Researcher: The site on this polyketide cyclase from an Acidobacteriota bacterium mixes greasy and charged side chains across strands and loops. How can a nanobody cover the greasy ones without leaving buried charges unpaired?

The target, possibly one domain of the protein, is: MSVDIDAPTERVWGVMRDVERWHEWTASITSVTRVDHGPLAIGSRARVRQPKLLPAEFIVTELEENTGFTWVTLSPGVTATARHSVEPIPGGTRATLSVQFDGLAAPIVAWMTRNLNDRYLALEAAGLKKRSEALSGAS

The starting nanobody is: QVQLQESGGGLVQPGGSLRLSCAASGDTFNILVRGWYRQSPGKQRELVATISRSGSTSHVYSVKGRFTISRENAKNAWYLQMNSLKPEDTGVYYCHAIAFGRPESWGQGTQVTVSS

Modeller: We can only ask what the predictions favor. Every structure and binding effect here is computed, not measured. Numbering runs sequentially along each chain, not by an antibody scheme. The starting nanobody, our current lead, has no reliable placement on the target.

Researcher: What does S54G do in the binder's CDR2?

Modeller: It is predicted to be tolerated, with no real change. Glycine removes a hydroxyl and loosens the backbone, but the binding mode is uncertain with either residue. The current lead stays.

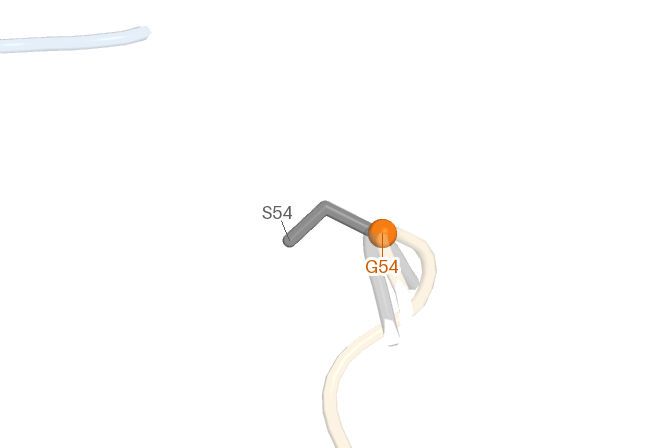
Binder mutation S54G, with no target residue near enough to draw; close-ups show old side chains in gray, new ones in orange and target residues in blue. In every panel, a dashed line is a polar contact in that particular model; the discussion ignores those that don't recur across predictions.

Researcher: And L32K in CDR1, S52L and S56P in CDR2, and G101I in CDR3, together?

Modeller: The predicted effect is negative, so they are dropped. They add charge, bulk and backbone restraint at once, and neither design docks convincingly enough for contacts to explain the decline.

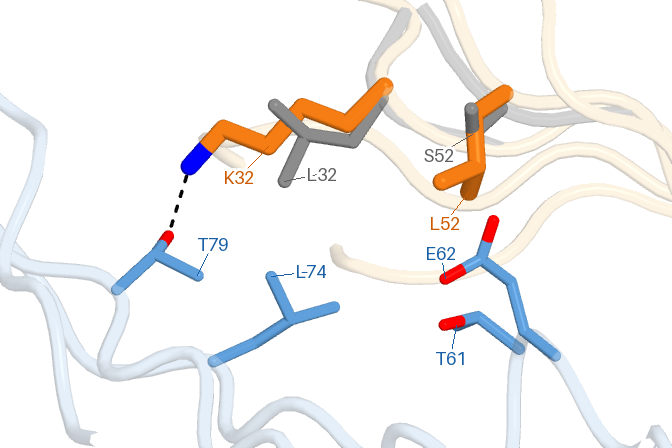
Mutations S52L and L32K, with target T61, E62, L74 and T79.

Researcher: What about T50M in CDR2?

Modeller: This is predicted to be strongly advantageous, and it becomes the current lead. A credible complex appears, with M50 lying against target I42, G43 and I59. Methionine is longer and less polar than threonine, so it plausibly fills the space over the glycine and between the isoleucines.

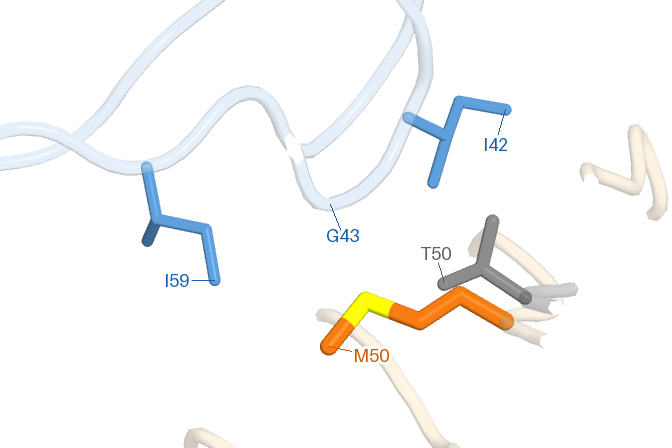
Mutation T50M, with target I42, G43 and I59.

Researcher: How does S58N, also in CDR2, fare?

Modeller: Its predicted effect is positive, and it is carried forward. Serine already touches target I42 and hydrogen-bonds to its backbone. Asparagine keeps both contacts and reaches target A41, so it may cover this loop better. Binder S52 also picks up I42, while binder L32 loses target V72 and M50 loses I59.

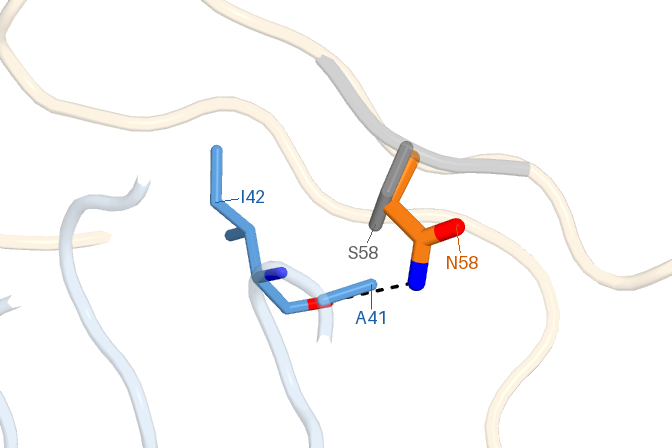
Mutation S58N, with target A41 and I42.

Researcher: What happens with E104A in CDR3?

Modeller: It is predicted to be severely damaging and is discarded. The glutamate forms a salt bridge with target R45 and rests against L74, whereas alanine makes no lasting contact. Binder M50 regains target I59, but V33 loses T61. Removing the arginine's charge partner is the likely cost.

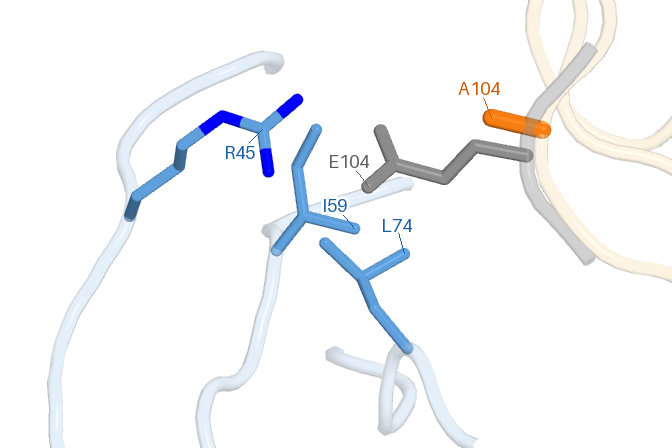
Mutation E104A, with target R45, I59 and L74.

Researcher: And E104D, which keeps the charge?

Modeller: Here too the predicted effect is strongly negative, and the binding mode becomes uncertain. Aspartate is one methylene shorter, which suggests that the position needs glutamate's reach to pair with target R45 and touch L74. E104 stays.

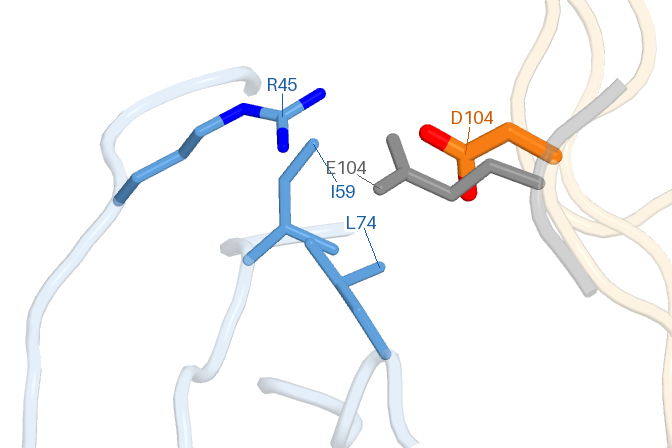
Mutation E104D, with target R45, I59 and L74.

Researcher: What about I98L in CDR3?

Modeller: The mutation is predicted to be advantageous and joins the current lead. Isoleucine touches target I59 and L74, while leucine touches only L74, so the contacts don't explain the gain. Moving the branch away from the backbone may give a more comfortable fit.

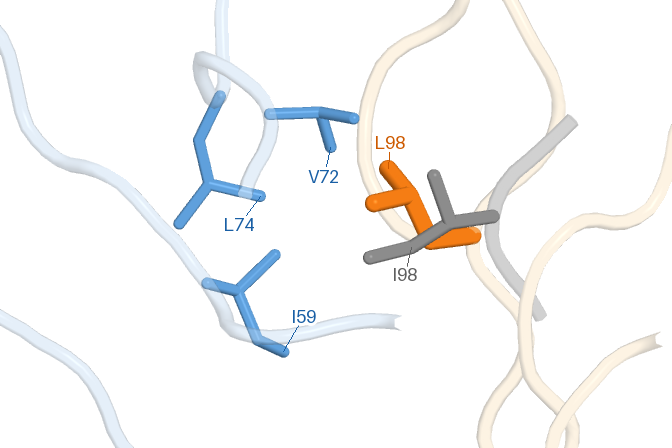
Mutation I98L, with target I59, V72 and L74.

Researcher: Suppose the binder takes S56A, H96E, F100Y and G101N together.

Modeller: The predicted effect is strongly negative, and none is kept. In the current lead, S56 grazes target I42 and E62, H96 grazes R45 and I59, F100 rests on D102, and the G101 backbone hydrogen-bonds to T79. The new design has no dependable placement, and no single mutation can be blamed.

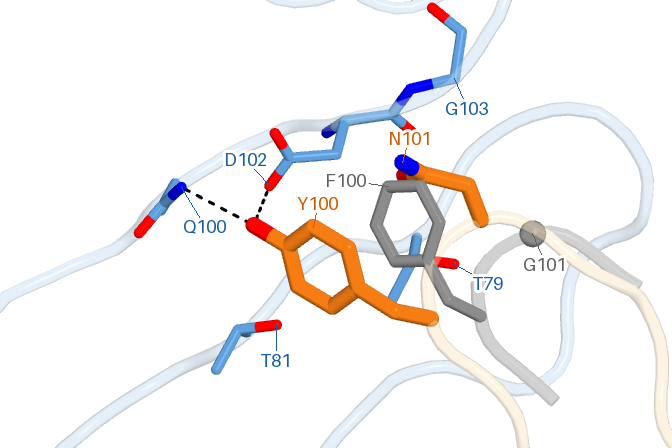
Mutations G101N and F100Y, with target T79, T81, Q100, D102 and G103.

Researcher: How does L98M compare?

Modeller: Methionine is predicted to be damaging, so leucine stays. It reaches target I59 and V72 as well as L74, yet the wider contact brings no benefit. As with isoleucine, shape may matter more than how many neighbors are touched, and holding a flexible chain still could carry a cost.

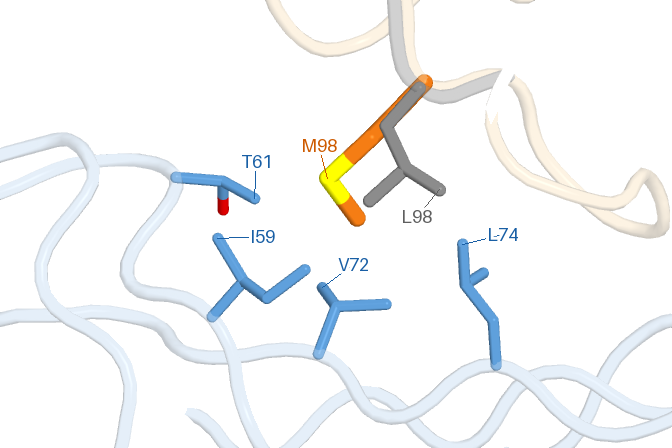
Mutation L98M, with target I59, T61, V72 and L74.

Researcher: What about S54H, N58R, F100Y and E104M in one design?

Modeller: This set is predicted to be very damaging and is dropped. It replaces binder residues that hydrogen-bond to target E62 and the I42 backbone, rest on D102, and pair with R45. No trustworthy complex remains. Losing the glutamate could be enough, given the single mutations there, but the others may contribute.

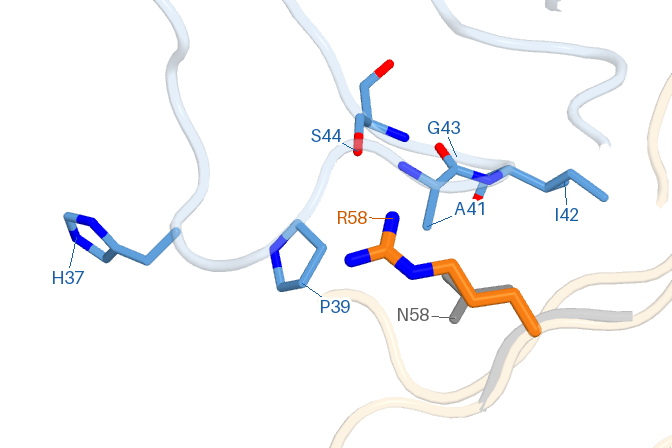
Mutation N58R, with target H37, P39, A41, I42, G43 and S44.

Researcher: And M50L, S54K, N58L and F100N?

Modeller: Together their predicted effect is strongly negative, leaving the current lead in place. L50 keeps target I42 but loses G43. K54 retains the backbone hydrogen bond to target E62 and leans on it, but lacks serine's side-chain bond. L58 cannot hydrogen-bond to the I42 backbone and only brushes the loop, while N100 moves from target D102 to T79.

Elsewhere, binder L98 gains target I59, but Y37 loses its hydrogen bond to R45, L47 leaves G43, and E104 leaves L74. The grip seems to loosen in several places at once.

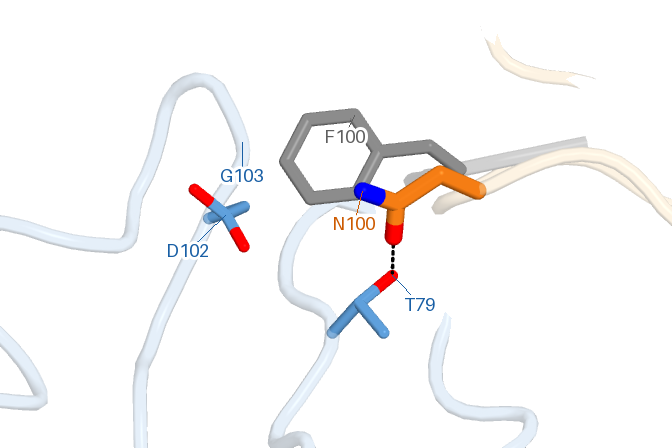
Mutation F100N, with target T79, D102 and G103.

Researcher: What do S54T, S56R, F100K and R102Q do as a group?

Modeller: They are predicted to be advantageous, and all four enter the current lead. T54 keeps both kinds of hydrogen bond to target E62 and adds packing against it. Where serine only grazed the surface, R56 reaches target E64 and forms a salt bridge. K100 rests on target D102 as phenylalanine did, though close to the like charge of R83. Binder Q102 brushes target T79, where arginine had no stable contact. Better pairing with the target's glutamates is a plausible reason, but no mutation is isolated.

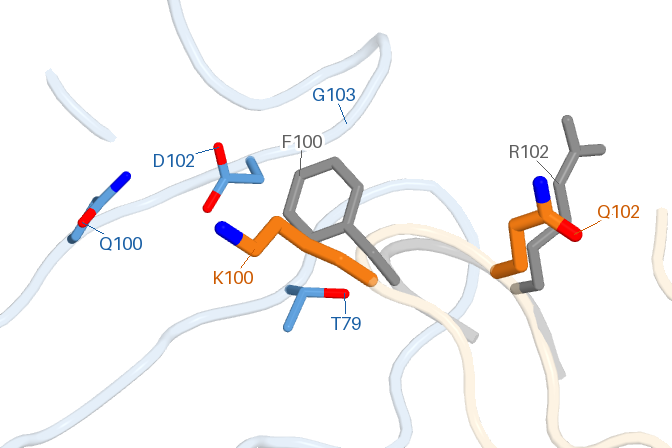
Mutations F100K and R102Q, with target T79, Q100, D102 and G103.

Researcher: What about G101A in CDR3?

Modeller: Alanine is predicted to be tolerated, with essentially no change, so the current lead keeps glycine. The backbone hydrogen bond to target T79 survives, the alanine touches G77 and V78, and binder K100 gains a salt bridge with target D102. There seems to be room for a methyl group, though the added contacts yield no clear gain.

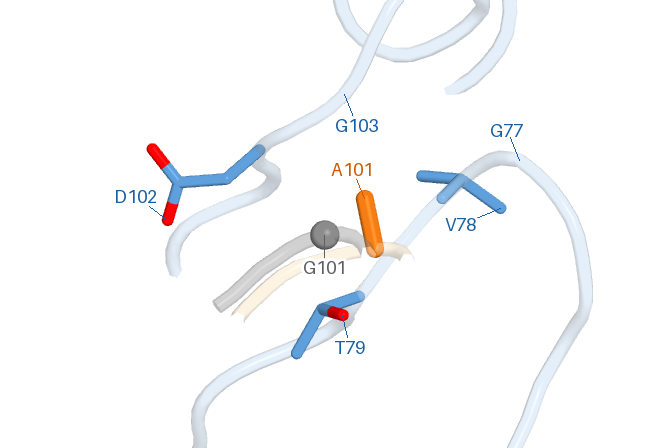
Mutation G101A, with target G77, V78, T79, D102 and G103.

Researcher: What if M50T, R56S and N58S restore starting residues, alongside K100R?

Modeller: A large negative effect is predicted, and the design is set aside. T50 touches target I42 and bonds to its backbone but gives up G43 and I59. S56 loses the E64 salt bridge, and S58 only skims A41 and I42. Binder S52 and T54 lose contacts with target E62, and binder E104 ends up near the like charge of target E57.

R100 does gain a salt bridge to target D102 and contact with T79, while binder H96 bonds to R45 and L98 touches I59. These apparently cannot offset the weaker CDR2 contacts, though the effect of K100R alone is unknown.

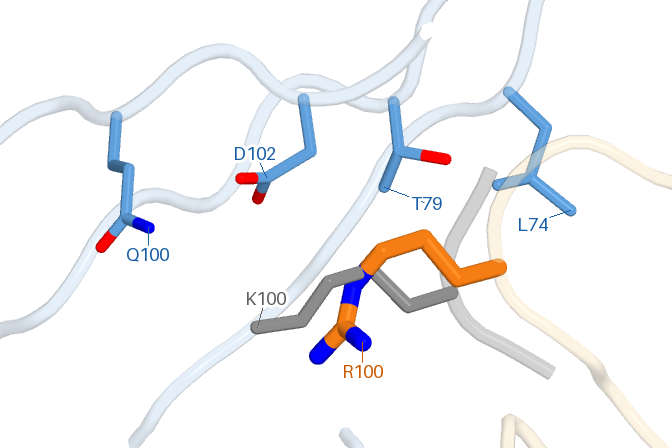
Mutation K100R, with target L74, T79, Q100 and D102.

Researcher: And L98D?

Modeller: Aspartate is predicted to be highly damaging, and leucine is retained. D98 forms a salt bridge with target R45 and touches I59, but leaves L74, and the nanobody shifts. Binder L32 loses target T61 and V72, and Y37 loses its bond to R45, while V33 gains G43 and I59 and K100 bonds to the S75 backbone. A charge probably suits this greasy patch poorly, and it may compete for the arginine.

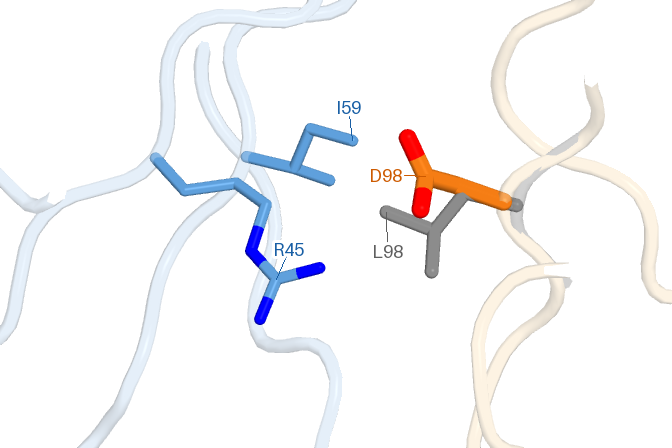
Mutation L98D, with target R45 and I59.

Researcher: Which design is best overall?

Modeller: The current lead, carrying T50M, S54T, S56R, S58N, I98L, F100K and R102Q. It is predicted to be far better than the start, with a confidently modelled interface.

Its sequence is: QVQLQESGGGLVQPGGSLRLSCAASGDTFNILVRGWYRQSPGKQRELVAMISRTGRTNHVYSVKGRFTISRENAKNAWYLQMNSLKPEDTGVYYCHALAKGQPESWGQGTQVTVSS

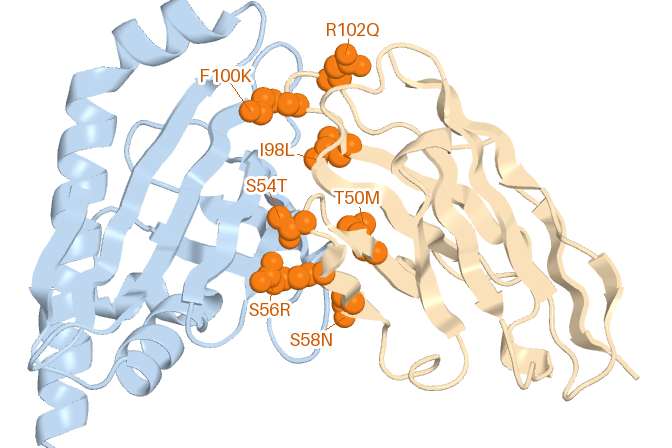
The final complex, with the target in pale blue, the binder in pale orange and side chains that differ from the start as orange spheres.

Researcher: So what does this target want from a binder?

Modeller: The predictions favor methionine at binder position 50, over target I42, G43 and I59, and a full-length glutamate at 104 to pair with target R45, which framework Y37 also bonds. They prefer leucine at 98 against target L74, and asparagine at 58 along the A41–I42 loop. Binder L32, V33 and L47 supply further packing.

Target E62 is met by hydrogen bonds from binder S52, T54 and the R53 backbone, and E64 by R56, although T54 and R56 have support only as part of a group. Position 101 accepts glycine or alanine, with its backbone bonded to target T79.

The predictions argue against shortening or neutralizing binder E104, putting an acid at 98, or returning 50, 56 and 58 together to small polar residues. They also warn that an extra contact, even a salt bridge, need not improve a design.